# Designing a minibinder against a Caballeronia DUF6471 protein

The target is a DUF6471 domain-containing protein from Caballeronia.

Target sequence: MTDAERAWADLASRVARVALTRKDISYAALVEALATIGIAESERAIVSRVSRGTLRLSMLLQILSVGGNRLPRLWLQAFTAVDDWPSAAQAVIRAELSQRSDAVGPPIVTTKELAHRLQSFGAPVTLPTLSAHVASGTMPLALFLQCITALNSRSLDDFIDFEDLLAVAQSKK

Starting binder: MKKKKNPIILMSDDKDNPEVIVKANKELLKELKEYIPERADVDFEVKSTDNSQFLIVRVKSHKEQDKVFSLLQEKLVEIKKQ

The predicted pose of the binder on its target:
Amino acid sequence: MTDAERAWADLASRVARVALTRKDISYAALVEALATIGIAESERAIVSRVSRGTLRLSMLLQILSVGGNRLPRLWLQAFTAVDDWPSAAQAVIRAELSQRSDAVGPPIVTTKELAHRLQSFGAPVTLPTLSAHVASGTMPLALFLQCITALNSRSLDDFIDFEDLLAVAQSKK
Amino acid sequence: MKKKKNPIILMSDDKDNPEVIVKANKELLKELKEYIPERADVDFEVKSTDNSQFLIVRVKSHKEQDKVFSLLQEKLVEIKKQ
């Protein structure tokens, strides 16, 4: 893991931990809450993913939902229009690309343009890899944070200062 | 395969129009609806799309939004344990 990759993973860890601590949710309580929505995850796996910042965007969405966190307006219809968590993650990514909650019509920023912007961050992600994550809804949260930084999106302002995202994106190391 | 869809309770981040949204099957929504306070400042409706049914609860503040969410989440847990 490069220093840049570690920095983005640390920010992903921070976002997830803020989502939990703002609602005083223990990991044990999170395991029980996830079970109510059909997600069987061990406490150990959840702690590892959150602490290392290796969780997927879909897991953050699960945490926000069961934890009683408010969803950004941009994401809300995307969340309700689909039946599974990878599809919800896909819809959220598309909403961010289009800056519209209904995700109807062409995006304002294509995945090709997004991949180009991510290259300026020193991120190793390629267009095929980015496209695969968008298509499958399997995007790591750390990569999603890079995407919303490149899109100048303020959707996560309740969980992380945008200036912290920007500082990592502009780091030469 | 109606039994495989687990319910989801969401809260909007809209200070002017705070909402709690429940996506679930018809039977569960009917049961959860009974726990919504009967008050003039609480409004609710059931909406349907092609594949989903929703209970939307509209309140006047984030404080009331949190209360409704907690109430519905607690009742969901109780119902699932029966």

All structures and outcomes here are computed rather than measured, with each effect judged by comparing predicted interfaces.

## Strand 4 and the contacts around target R70

The first step, S52->L on binder strand 4, leaves the prediction essentially unchanged. Serine only grazes target T80 and D83, and leucine only D83, so the position seems peripheral. The starting design remains the parent sequence.

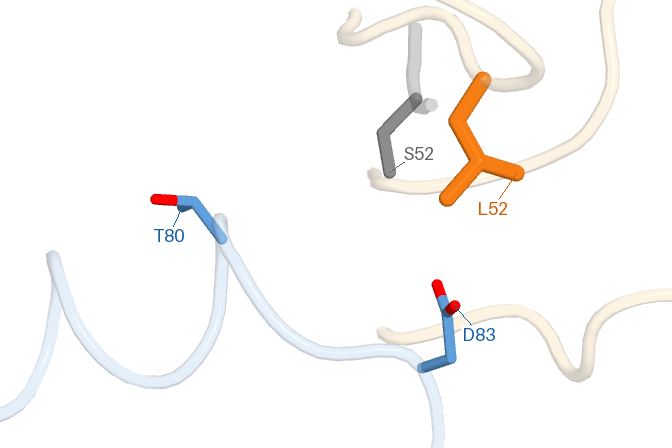
S52->L near target T80 and D83, with the old side chain gray, the new one orange and target residues blue. The close-ups each come from a single predicted structure, whose polar contacts are dashed; the discussion ignores those that don't recur across predictions.

H62->Y, in binder helix 2, comes out ahead in the prediction and is carried forward. Both residues lie against target R70 and make a backbone hydrogen bond with it. The larger ring may cover the arginine better, but the contacts themselves show no difference.

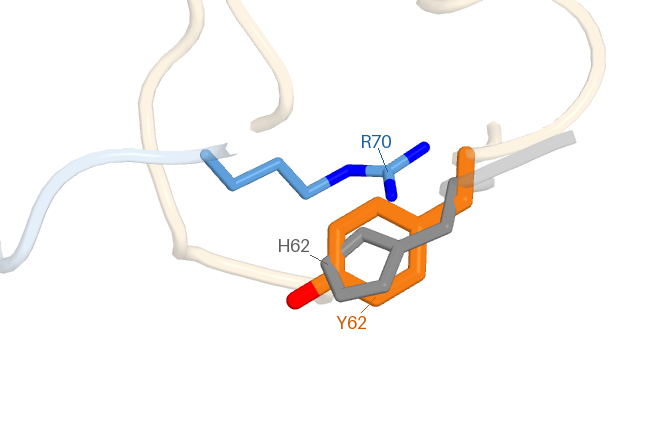
H62->Y beside target R70.

The pair I9->T and D66->A is predicted to bind worse and is dropped. Binder position 9, on strand 1, loses its backbone hydrogen bond to target S65, and alanine in helix 2 cannot keep the aspartate's salt bridge to target R70. Either loss could be responsible.

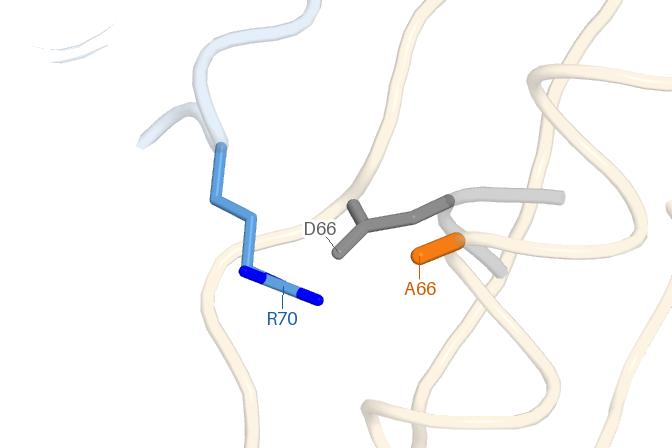
D66->A beside target R70.

## Strand 1 along target G68 to L76

With S12->I, the binder is predicted to bind better, giving a new parent sequence. Serine merely brushes target R70, L71, R73 and L76, whereas isoleucine rests against R73 and L76. A branched hydrocarbon suits a strand, and probably complements the leucine and the arginine's aliphatic stem.

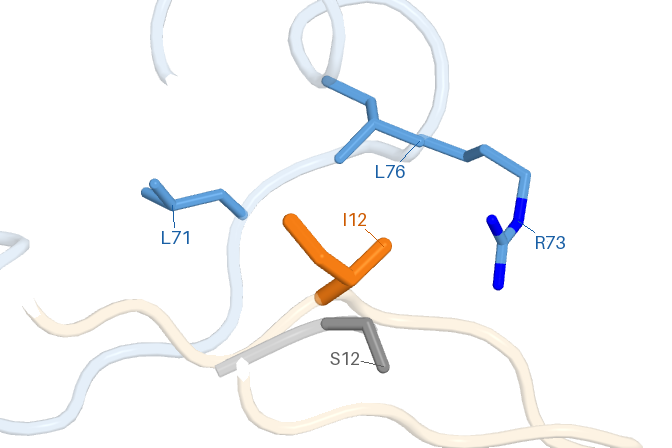
S12->I among target L71, R73 and L76.

I12->E falls far behind in the prediction, so isoleucine stays. Glutamate keeps both neighbors and adds a salt bridge to target R73, but binder N17 and E19 lose their bonds to that arginine. The new bridge appears to displace existing ones while putting a charge against nonpolar target L76.

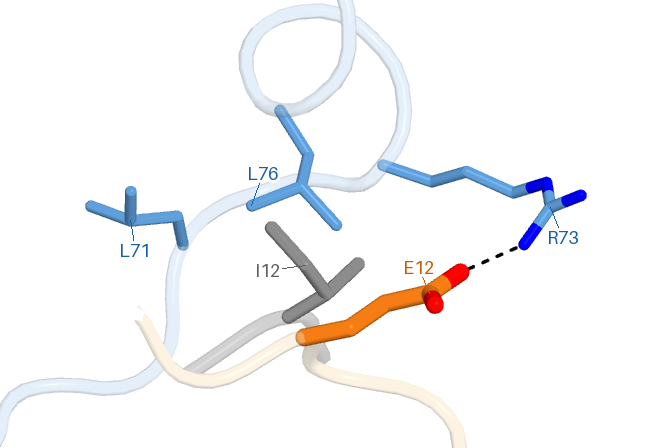
I12->E among target L71, R73 and L76.

M11->K makes no real difference to the prediction and is set aside. Like methionine, lysine lies along target G68 and R70 and pairs its backbone with L71. It adds a hydrogen bond to the G68 backbone, perhaps offset by the nearby positive charges of target K23 and R70.

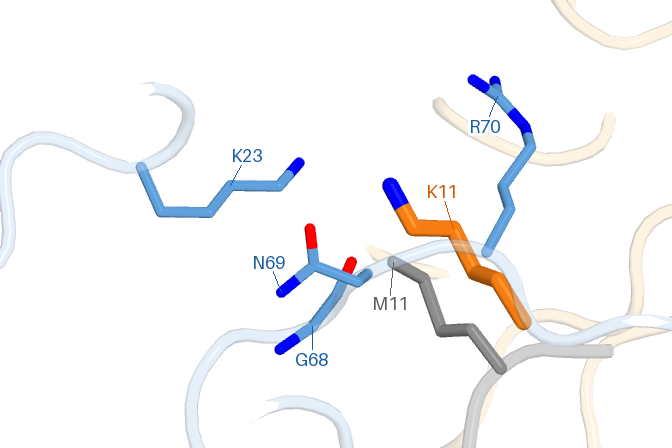
M11->K near target K23, G68, N69 and R70.

## Around target F79 to W85

The next step combines K23->N, F69->Q, Q73->E and K80->Q, and comes out behind in the prediction. On binder strand 2, K23 had a salt bridge to target D83 and a hydrogen bond to the V82 backbone, while the shorter, neutral asparagine bonds to the F79 backbone instead. In helix 2, replacing F69 removes a contact with target G68, and positions 73 and 80 are unengaged before and after. The first two mutations are the likelier causes, and none is kept.

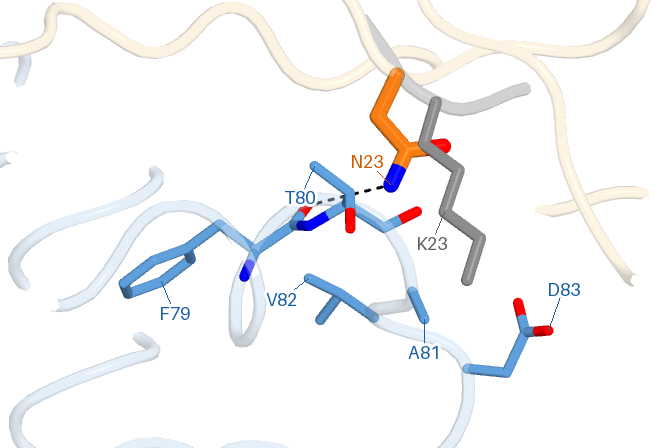
K23->N beside target F79 through D83.

F54->Y comes out level in the prediction, leaving the parent sequence as it is. Either ring on strand 4 leans on target T80. Binder S52 gains a hydrogen bond to the T80 backbone, without evident benefit.

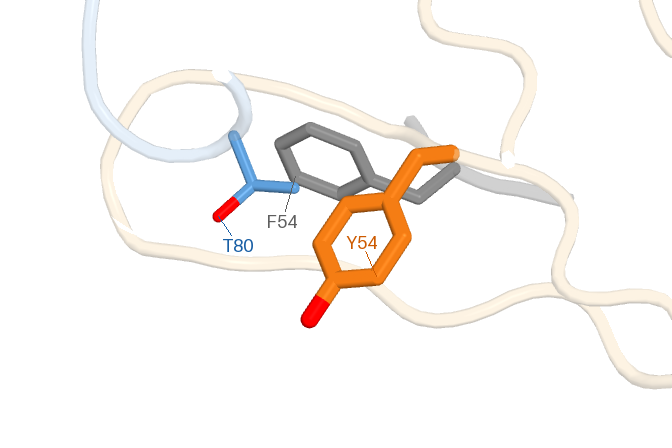
F54->Y against target T80.

Together, K3->G, K5->F, L10->T and M11->K are predicted to bind better, and all are carried forward. In the binder's N-terminal loop, the previously unengaged position 3 now pairs its backbone with target W85. F5 gives up lysine's salt bridge to target D83, but spreads across V82 to W85 and A88 and forms a backbone hydrogen bond with D83. Binder T10 keeps leucine's contact with target F79 and adds L71, while K11 behaves as before. Since M11->K alone was neutral, the gain probably involves the other mutations, though their shares cannot be separated.

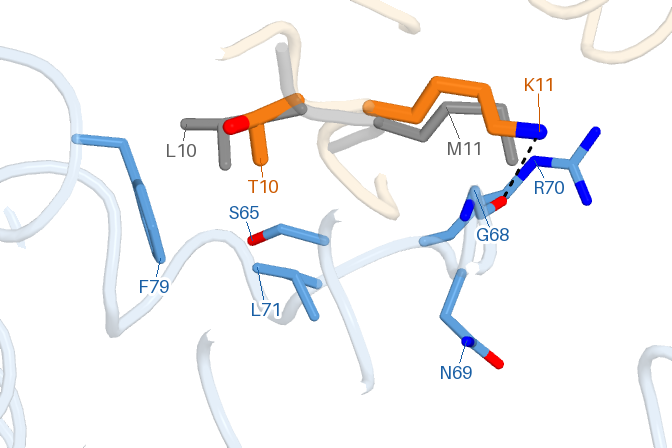
M11->K and L10->T near target S65, G68, R70, L71 and F79.

The combination I21->V, S52->E, F54->M and K80->F is predicted to bind worse and is discarded. Binder position 21 shifts from target T80 to L76, while M54 stays on T80. Binder S52, which by now hydrogen-bonds to target D83, becomes a glutamate that may repel it. Binder position 80 loses its hydrogen bond to the target T36 backbone, and the G3 pairing with target W85 also goes, so there are several plausible causes.

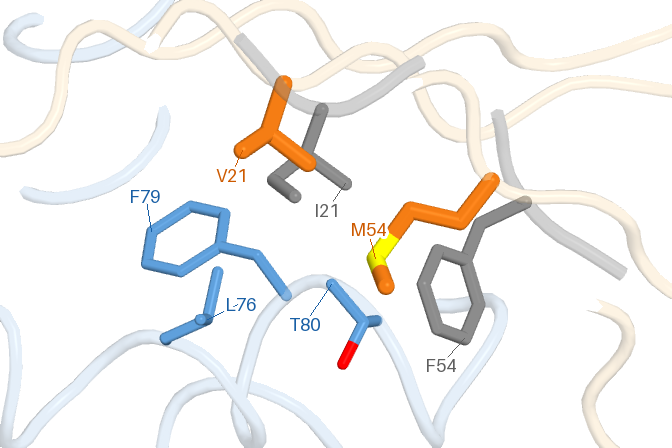
I21->V and F54->M near target L76, F79 and T80.

N51->H neither helps nor hurts in the prediction and is not retained. Asparagine in this binder loop only skims target D83, and histidine finds no lasting partner. A salt bridge from binder K2 to target E41 disappears at no apparent cost.

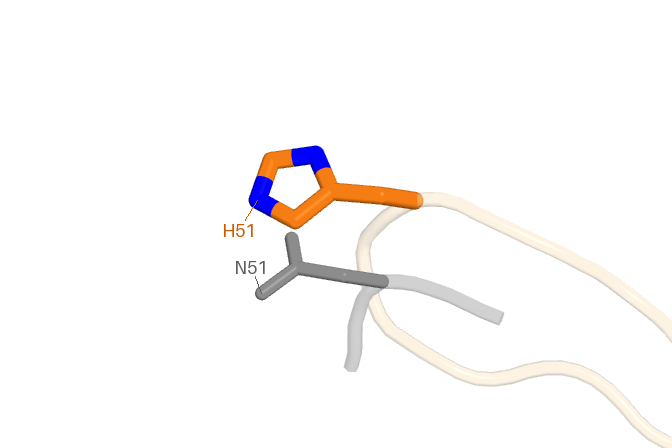
N51->H, with no target residue close enough to be drawn.

## The binder's sheet, N-terminal loop and helix 2

I8->E with E19->R lands far behind in the prediction and is rejected. The variant cannot be placed reliably on the target, so only the old contacts offer guidance. Binder I8 sat among target I37, F79 and W85, a nonpolar setting ill suited to a carboxylate. Binder E19 formed a salt bridge with target R73, which an arginine would be expected to repel. Either mutation could do the damage.

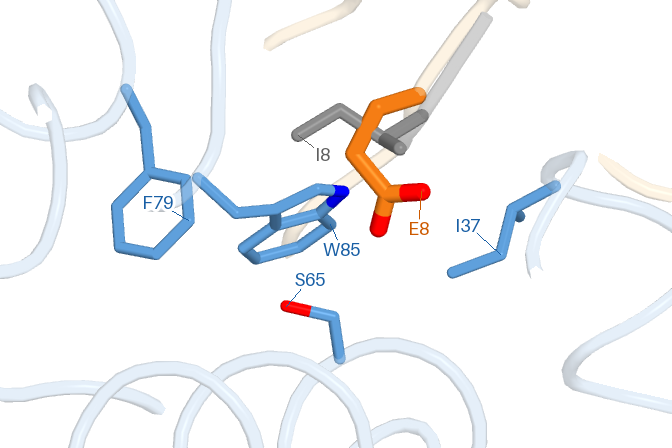
I8->E near target I37, S65, F79 and W85, with the variant laid onto the earlier design's pose.

K11->F with N51->G is predicted to bind far worse, and the parent sequence stands. Binder position 11 leaves target G68 and R70, loses its backbone pairing with L71, and turns up against R73 and L76. Binder I8 and T10 also lose target F79, suggesting that strand 1 has slipped. Position 51 had almost no contact to lose, which makes phenylalanine the stronger suspect, although glycine could affect the fold.

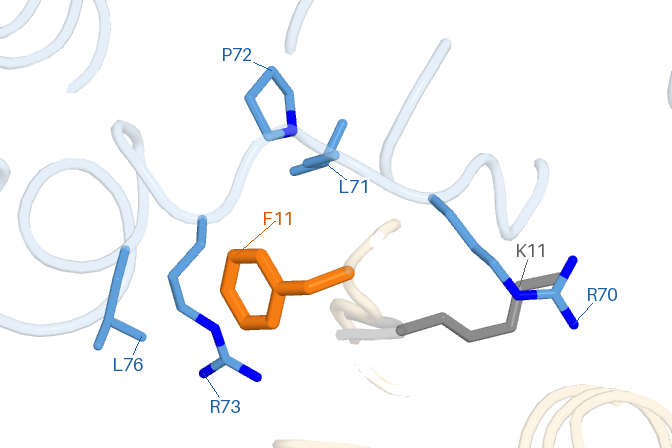
K11->F near target R70, L71, P72, R73 and L76, with the old binder laid onto the new pose.

The prediction puts K23->P with K80->F behind, so neither is kept. Proline gives up binder K23's contacts with target F79, V82 and D83, and lacks the backbone NH that a strand normally uses. Binder F80 cannot make lysine's hydrogen bond to target T36, and G3 again lets go of target W85. The two effects cannot be untangled.

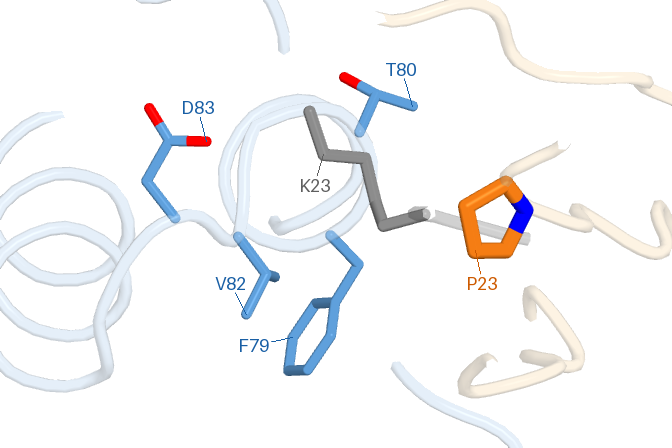
K23->P beside target F79, T80, V82 and D83.

For K4->R, predicted binding is about the same, and lysine stays. It only brushes target I37 and D83 to W85, and arginine makes no persistent contact, so this loop side chain seems to contribute little.

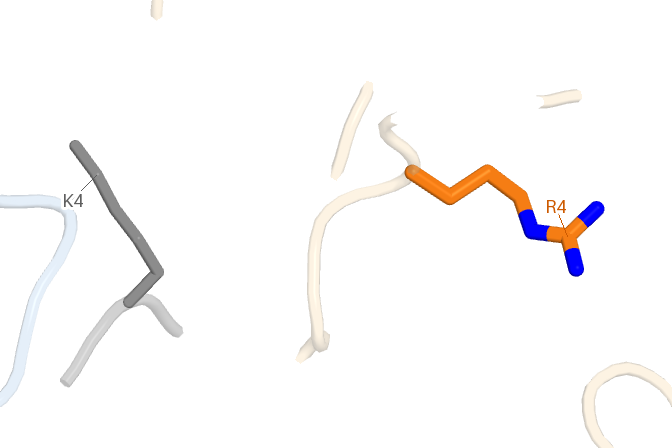
K4->R, with the old binder laid onto the new pose and no target residue close enough to be drawn.

I8->V with Q73->R comes out ahead in the prediction and is adopted. Valine keeps target F79 and W85 but releases I37, which binder P7 now touches. In helix 2, the longer arginine hydrogen-bonds to target T36, where glutamine had no partner. Binder I9 also regains its backbone bond to target S65. The gain could come from the new reach, a better-seated strand, or both.

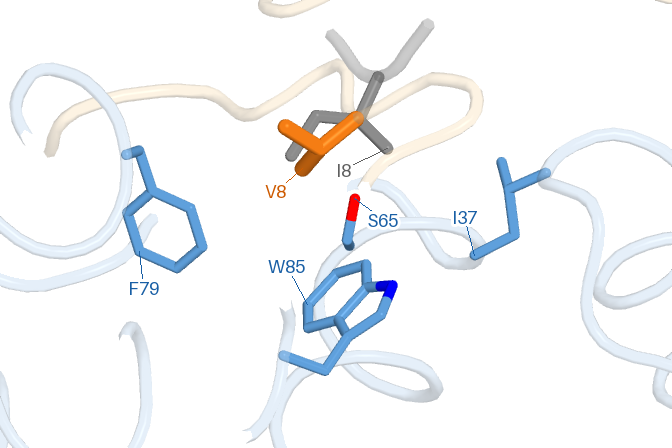
I8->V among target I37, S65, F79 and W85.

## What the target wants from a binder

The best design carries K3->G, K5->F, I8->V, L10->T, M11->K, S12->I, H62->Y and Q73->R. It is predicted to bind far better than the start, with a confidently modelled interface.

Final binder: MKGKFNPVITKIDDKDNPEVIVKANKELLKELKEYIPERADVDFEVKSTDNSQFLIVRVKSYKEQDKVFSLLREKLVEIKKQ

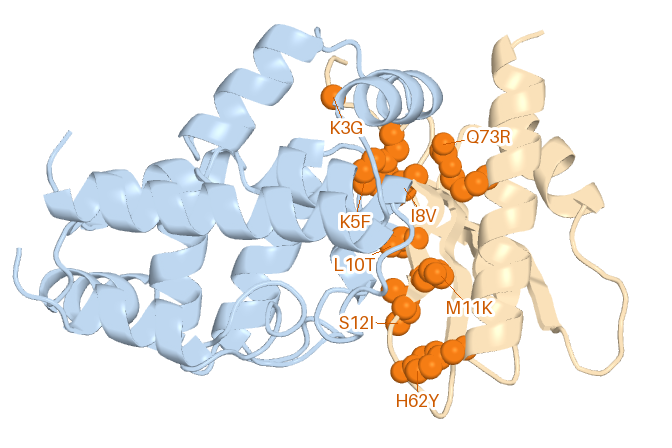
The whole final complex, with the target pale blue, the binder pale orange and side chains that differ from the start as orange spheres.

The predictions favor a binder whose strand 1 makes backbone bonds to target S65 and L71. That strand does best with a branched nonpolar residue at position 8, against target F79 and W85, and isoleucine at 12, against target R73 and L76. Position 11 accepts a long, flexible methionine or lysine.

Around the strand, the predictions favor tyrosine at binder position 62, beside target R70. The best design also pairs binder D66 with target R70, D14 and E19 with target R73, and K23 with target D83. Binder G3 and F5 along the target's W85 loop, and binder R73 reaching target T36, belong to favorable combinations but were never tested singly.

The clearest thing to avoid is glutamate at binder position 12, despite its salt bridge. Evidence from combined mutations also argues against a charge at 8, a positive residue at 19, an aromatic ring at 11, and losing the lysines at 23 and 80. The single mutations tried at binder positions 4, 51, 52 and 54 offer no predicted gain.